The starting design was a nanobody (VHH) of 124 residues, modelled against an HTH hxlR-type domain-containing protein. It lay across a largely helical surface, which it met with all three CDR loops and one face of its framework.

Target sequence: MDNLDKKVVECPVNLAVNLINKKWTIQILRDIFFGKTHFNEFKENKSVSNKVLSECLKEMEENRLIKKITSPDKTNTEYQLTSLGKSMNRVLYELAMFTLNNEISDKYYTEETKNDLKQSFKRTLDIK

Starting design: QVQLVESGGGLVQPGGSLRLSCVASGFTFSTGKIISVGWFRQAPGKEREGLSLIKLRIGGRTSYSDSVKGRFTISRDNAKNTVYLQMNSLKPEDTAVYYCVAIRLSTNLLPFYWGQGTQVTVSS

The predicted pose of the binder on its target:
């Protein structure tokens, strides 16, 4: 008897994309990994309204990628990665490596710069 | 302009210790667009190696390469605008020029700012 394991399952790539497919989500994750923590820091150099950025951060929080932390005296609010958010480090790393390891990057970087970028991303994202 | 000045290098015997300092100017650790400071090294004939990084915002995390984890410790003193690399249990293969690096992040650009380097020599 041939037992076919033909259960309909959700594609793991699609599930991951659903967490990060809002316009700014990947860039905000990158920013937090690089050390940004505040709303105004995420807004810097992005063509994004306060409303759109706020909605993106709210969705990221609802998806448990980030958490909002308020200081004990309530004068400071930061966004930090959760355990789940931290596990996105490899995804960001492989996006950068796709660019740096292929001819796409040749018109942008010397080989020395590519190595420096690879090392910087490896340390920033805590890649082993 | 952003400037980084390393000091504390020198000659040391195997098993010894050194503490490198990187004094920053042209930005402060608590504000501005620099988000991380770290240490790279380059030995003769080798590619530059990223050793450690510290993120400058509150709650900032540190990271280490496997080659130095457990032996080297990065730290900072915000009041002195200084980042340190404490190097313990030094080995001959740690001989290199050590560079402080500052990393600025913008949406489209990732500029690096390098110090001049300080020589560390581990030899009997």
């Amino acid at each position: 008897m041939d037992n076919l394991d033909k259960k309909v399952v959700e594609c793991p790539v699609n599930l991951a994309v659903n967490l990060i497919n809002k316009k700014w989500t990947i860039q905000i994750l990158r920013d937090i990994f690089f050390g940004k923590t505040h709303f105004n820091e995420f807004k810097e150099n992005k063509s994004v309204s306060n409303k759109v950025l706020s909605e993106c951060l709210k969705e990221m929080e609802e998806n448990r990628l980030i958490k909002k932390i308020t200081s004990p005296d309530k004068t400071n609010t930061e966004y930090q990665l959760t355990s789940l958010g931290k596990s996105m480090n490899r995804v960001l790393y492989e996006l950068a490596m796709f660019t740096l390891n292929n001819e796409i990057s040749d018109k942008y970087y010397t080989e020395e710069t590519k190595n420096d970028l690879k090392q910087s991303f490896k340390r920033t994202l805590d890649i082993k | 302009q952003v400037q980084l000045v390393e000091s504390g290098g020198g000659l040391v015997q195997p098993g010894g210790s050194l503490r490198l300092s990187c004094v920053a100017s042209g930005f402060t650790f608590s504000t501005g667009k620099i988000i991380s400071v770290g240490w790279f090294r380059q030995a003769p004939g080798k590619e530059r190696e990223g050793l450690s990084l510290i993120k400058l915002r509150i709650g900032g995390r540190t990271s280490y390469s496997d080659s130095v984890k457990g032996r080297f410790t990065i730290s900072r003193d915000n009041a002195k605008n200084t980042v340190y690399l404490q190097m313990n249990s030094l080995k001959p293969e740690d001989t290199a020029v050590y560079y402080c690096v500052a990393i600025r992040l913008s949406t489209n650009l990732l500029p690096f700012y390098w110090g001049q380097g300080t020589q560390v020599t581990v030899s009997s």

Residues are numbered sequentially along each chain, without an antibody numbering scheme. The binder's CDR3 covered target Phe34 and the helical stretch from Asp116 to Phe121, while CDR1 lay beside target Phe34 and Lys36. CDR2 reached target Gly35, Arg123 and Thr124, and framework Arg48 formed salt bridges with target Glu112 and Asp116. All structures and binding outcomes described here were computed, and none was measured in an assay.

The first variant, L53Y, replaced a CDR2 leucine that rested against target Arg123 and Thr124. It left the predicted hold on the target far looser than that of the starting design. No reliable pose emerged, so the cause was uncertain, although the aromatic ring may have been too bulky for the space beside the helix.

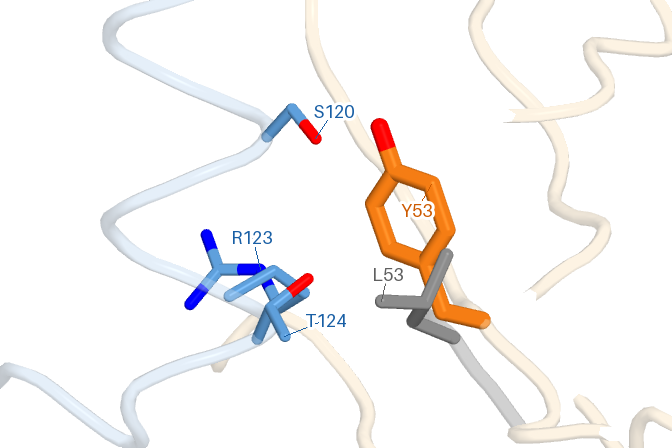
L53Y beside target Ser120, Arg123 and Thr124, with the old side chain in gray, the new one in orange and target residues in blue. Dashes in these pictures mark polar contacts in a single prediction; the text follows the consensus of the predictions, so the two can differ.

I103V shortened a CDR3 isoleucine that only grazed target Phe34 and Ser120. As I read the prediction, this was a loss for binding. The variant could not be placed with confidence, and such light original contacts explained little. The extra methyl group of isoleucine perhaps helped to fill the interface or support the loop.

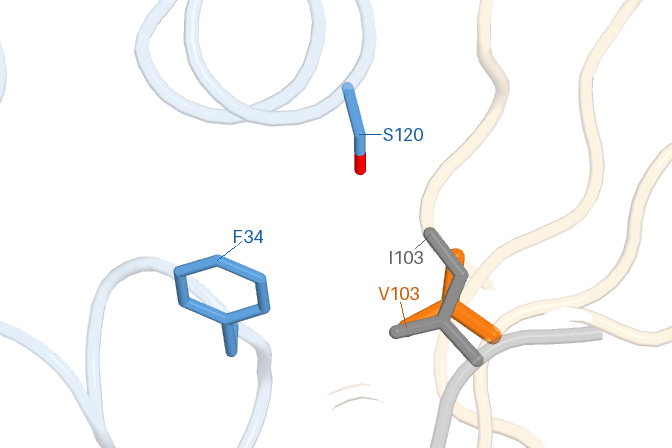
I103V near target Phe34 and Ser120.

In CDR1, I35N put a polar amide in place of an isoleucine that lay against target Phe34 and Lys36. For this variant the computed affinity improved, and it became the best design so far. Asn35 merely brushed the same residues, so added contact did not account for the gain. A polar side chain may have been easier to accommodate beside the charged lysine.

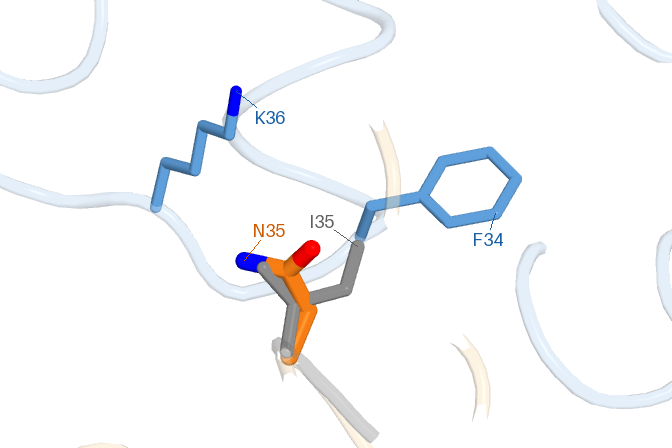
I35N beside target Phe34 and Lys36.

With Asn35 carried forward, R57Y replaced a CDR2 arginine that leaned on target Gly35 and Thr37. In the modelled complex it was a strongly affinity-reducing change. No dependable pose was obtained. Arg57 had paired with target Glu41 in the starting design, which suggested that a flexible, positive side chain suited this region better than a neutral ring.

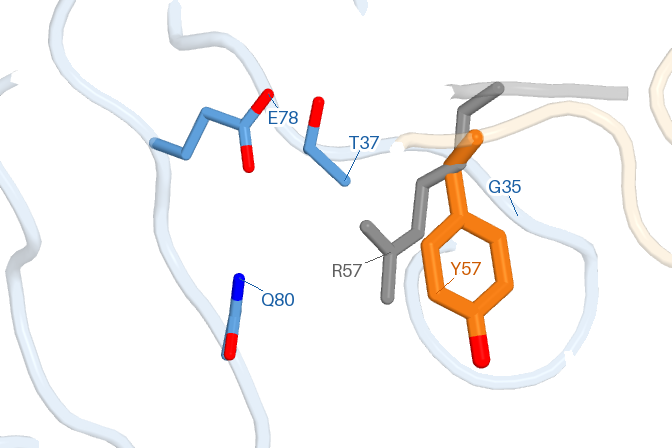
R57Y with target Gly35, Thr37, Glu78 and Gln80.

K55D reversed the charge of a CDR2 lysine that touched target Thr124 and hydrogen-bonded to the backbone of both Phe33 and Thr124. The predicted verdict was greatly reduced binding. The variant's position on the target remained unresolved. Aspartate cannot donate hydrogen bonds to backbone carbonyls, and its negative charge would probably have been unwelcome near them.

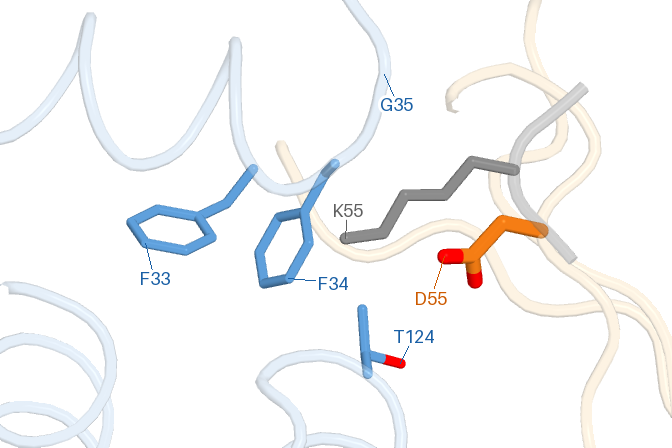
K55D among target Phe33, Phe34, Gly35 and Thr124.

L105D altered a CDR3 leucine nestled among target Arg30, Asp31, Phe34 and Lys36, with a backbone hydrogen bond to Lys36. The substitution left the modelled grip much looser than that of the best design so far. Its new contacts could not be established, but aspartate plausibly gave up nonpolar packing on Phe34 while bringing a like charge close to Asp31.

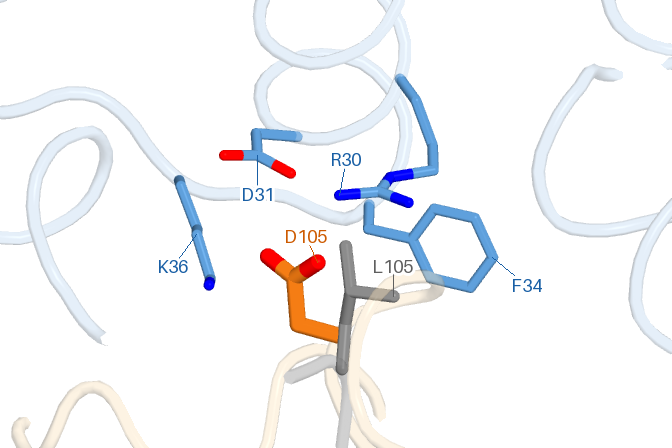
L105D laid onto the earlier design's pose, with target Arg30, Asp31, Phe34 and Lys36.

L53D placed an acid at the CDR2 position where leucine rested on target Arg123. I took the computed result as a loss for binding. Asp53 did form a salt bridge with Arg123, but the surrounding contacts rearranged. Binder Phe40 moved from target Gln119 to Asp116, binder Glu47 left target Asn115, and binder Lys55 lost its bond to target Phe33. The new charge pair apparently did not repay these disturbances and the loss of leucine's packing.

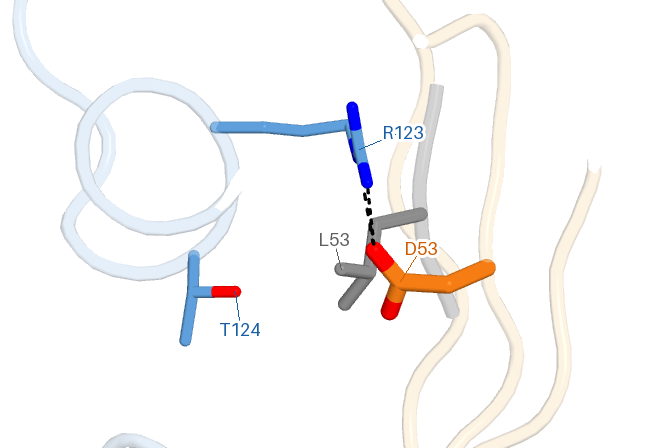
L53D beside target Arg123 and Thr124.

K33N exchanged a CDR1 lysine that had no persistent contact with the target. The predicted affinity of this variant declined. Asn33 made no lasting contact either, so the interface offered no direct explanation. An effect on loop shape or longer-range electrostatics remained possible.

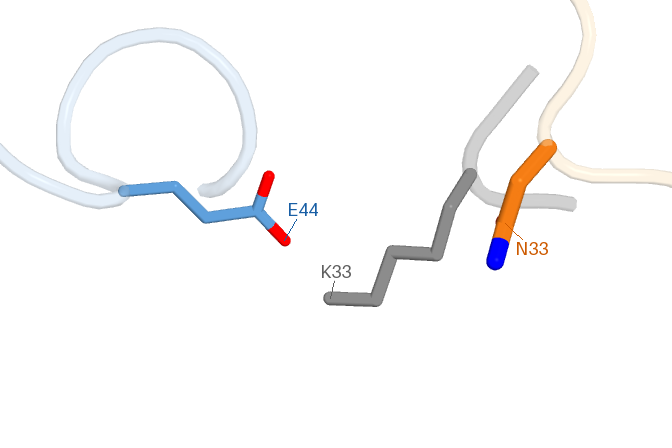
K33N shown with target Glu44.

F112D replaced a CDR3 phenylalanine whose ring lay along target Asp116, Leu117 and Ser120. For the complex, it was computed to be a severely affinity-reducing change. No trustworthy pose resulted. The substitution probably both uncovered the helix surface and set a carboxylate against that of Asp116.

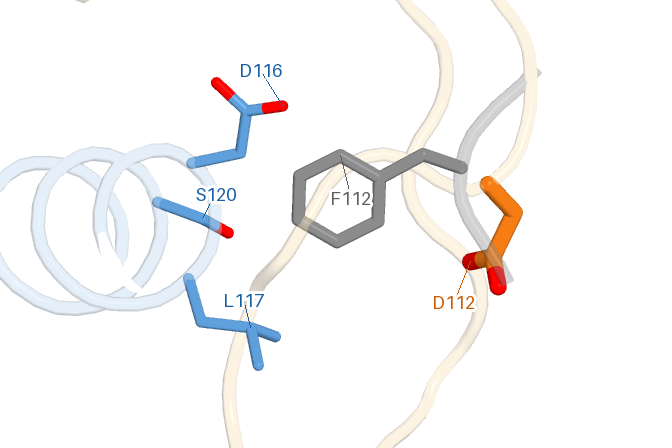
F112D superimposed on the earlier design's pose, with target Asp116, Leu117 and Ser120.

K55G removed the CDR2 side chain that bonded to the target backbone at Phe33 and Thr124. The verdict from the prediction was reduced binding. Gly55 had no stable partner, and binder Ser63 lost hydrogen bonds to target Arg123 and Asp126, although binder Asn35 settled against target Phe34. Leaving this site empty seemed costly, though less so than filling it with an acid.

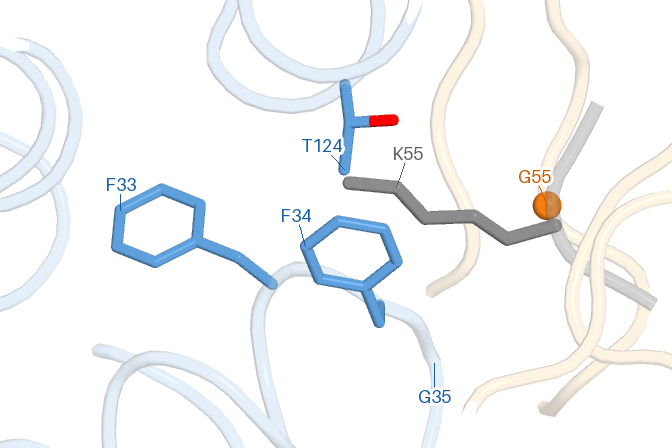
K55G with target Phe33, Phe34, Gly35 and Thr124.

T107G removed the side chain of a CDR3 threonine that touched target Asn45. It left the predicted hold tighter, and the variant became the best design so far. The backbone of Gly107 hydrogen-bonded to target Arg30. In addition, binder Arg104 gained a salt bridge with target Glu44, binder Ser106 a hydrogen bond to target Asn45, and binder Tyr64 a backbone bond to target Arg123. Glycine's small size and conformational freedom may have let the loop seat its neighbours more favourably.

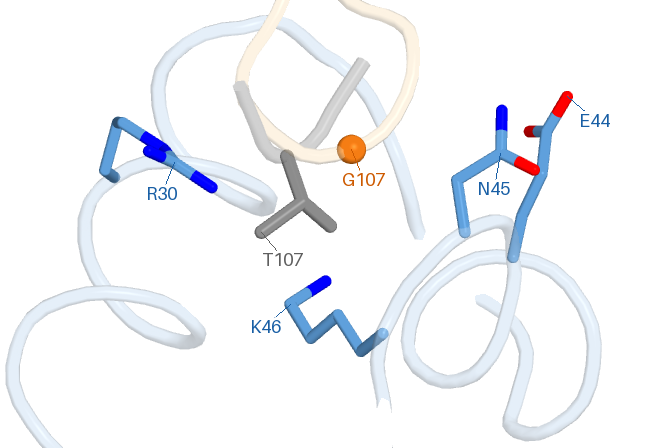
T107G near target Arg30, Glu44, Asn45 and Lys46.

On the design carrying Asn35 and Gly107, K55F and I58S were made together in CDR2. Lys55 still bonded to the target backbone at Phe33 and Thr124, whereas Ile58 had no consistent contact. To my reading, the pair was a predicted gain for binding, and both substitutions were carried forward. Phe55 packed against target Phe34 and Thr124, and Ser58 skimmed target Gly35 and Thr37. Binder Arg61 took over the backbone bonds and no longer sat near the like charge of target Lys86, while binder Ser63 and Tyr64 gave up bonds to target Arg123. Adding aromatic packing while keeping the target backbone satisfied was a plausible explanation, but neither substitution was tested alone.

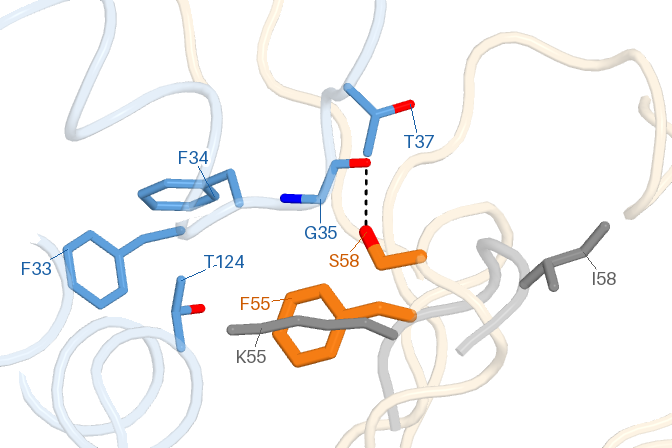
K55F and I58S with target Phe33, Phe34, Gly35, Thr37 and Thr124.

L105R and F112L were combined in CDR3, changing the leucine among target Arg30, Asp31, Phe34 and Lys36 and the ring on target Asp116, Leu117 and Ser120. For this variant the modelled affinity declined. Arg105 formed salt bridges with target Glu41 and Glu44 but approached the positive Lys36, and Leu112 kept no regular contact. Binder Leu109 gained packing on target Phe34 and Phe121, while binder Arg104 and Ser106 lost their bonds to Glu44 and Asn45. The new interactions seemingly fell short of those displaced, though the cost could not be divided between the substitutions.

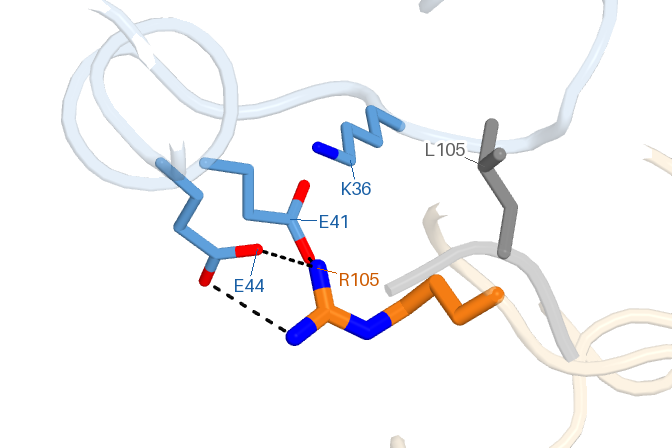
L105R with target Lys36, Glu41 and Glu44, the old binder laid onto the new pose.

F112G stripped away the CDR3 ring that covered target Asp116, Leu117 and Ser120. In the computed complex this was an affinity-reducing change. Gly112 did not engage the target, and the binder shifted, with Phe55 and Ile103 both losing their packing on target Phe34. Although other contacts formed, the movement suggested that the ring helped to position the whole binder.

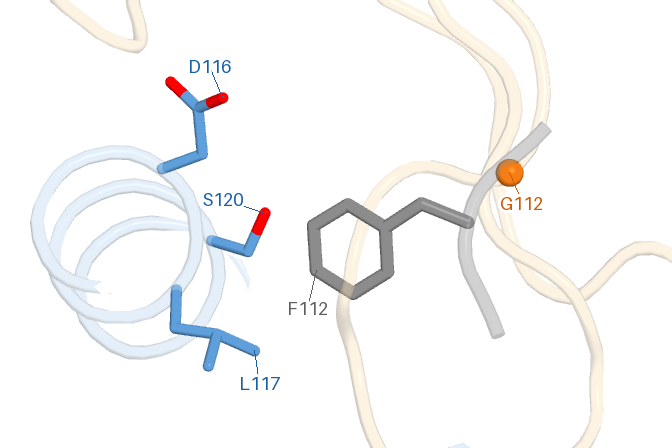
F112G beside target Asp116, Leu117 and Ser120.

S58Q lengthened the CDR2 serine that lightly touched target Gly35 and Thr37. The predicted verdict was essentially unchanged binding, and serine was retained. Gln58 lay more fully against both residues and hydrogen-bonded to the backbone of target Ile32. The cost of ordering and desolvating a longer polar side chain may have cancelled the benefit.

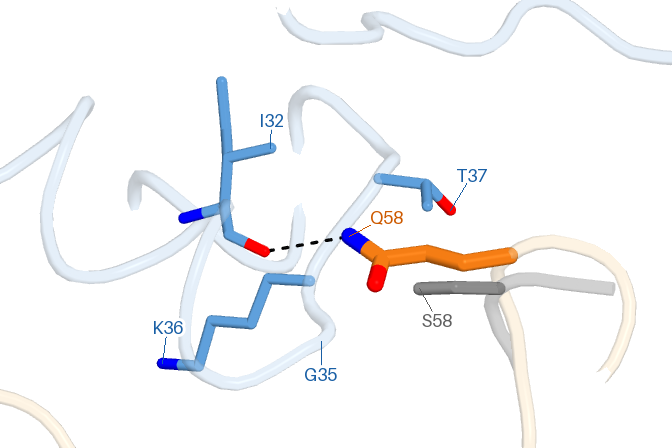
S58Q near target Ile32, Gly35, Lys36 and Thr37.

L53H and F112T together replaced the CDR2 leucine on target Arg123 and the CDR3 phenylalanine on target Asp116, Leu117 and Ser120. They left the expected hold far looser than that of the best design so far. His53 hydrogen-bonded to Arg123, but Thr112 made no sustained contact. Binder Ile103 also parted from target Phe34, and binder Arg104 from target Glu44. Weakening two nonpolar contacts at once probably mattered, although their separate shares were unknown.

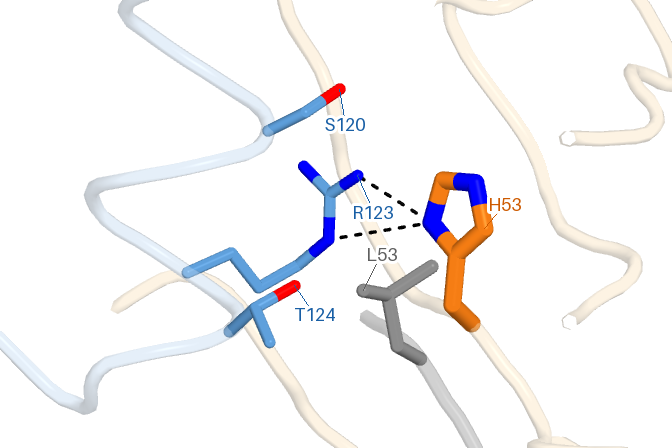
L53H beside target Ser120, Arg123 and Thr124.

The best design overall carried I35N, K55F, I58S and T107G. It had a confidently modelled interface and was predicted to bind far better than the starting design.

Final design: QVQLVESGGGLVQPGGSLRLSCVASGFTFSTGKINSVGWFRQAPGKEREGLSLIFLRSGGRTSYSDSVKGRFTISRDNAKNTVYLQMNSLKPEDTAVYYCVAIRLSGNLLPFYWGQGTQVTVSS

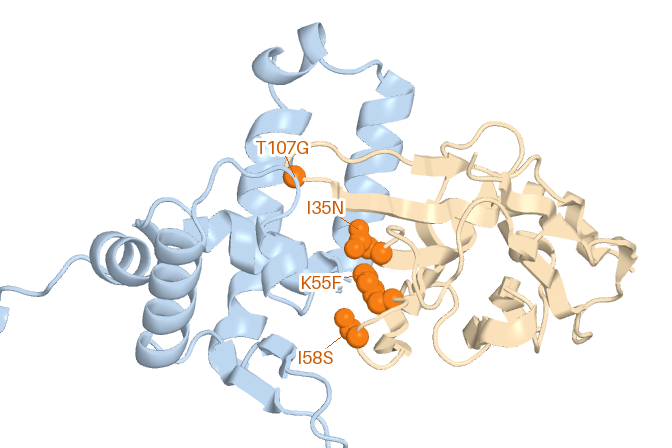
The whole final complex, with the target in pale blue, the binder in pale orange and the side chains that differ from the start as orange spheres.

Taken together, the predictions favoured a binder that laid nonpolar side chains over target Phe34 and the helix from Asp116 to Thr124. On the binder, this meant leucine at 53 and 105, isoleucine at 103 and phenylalanine at 112. Phenylalanine at 55 was favoured in company with serine at 58, in a design where Arg61 supplied the hydrogen bonds to the target backbone. Around this core, the predictions preferred asparagine at 35, glycine at 107 and the original Lys33 and Arg57, while position 58 accepted serine or glutamine. Binder Arg48, Leu110 and Trp114 also contacted the target but were never varied. The changes to avoid were acids at 53, 55, 105 or 112, tyrosine at 53 or 57, and the trimming of side chains at 55, 103 or 112. Variants that exchanged established nonpolar packing for a new salt bridge or hydrogen bond at 53 or 105 were consistently predicted to bind less well.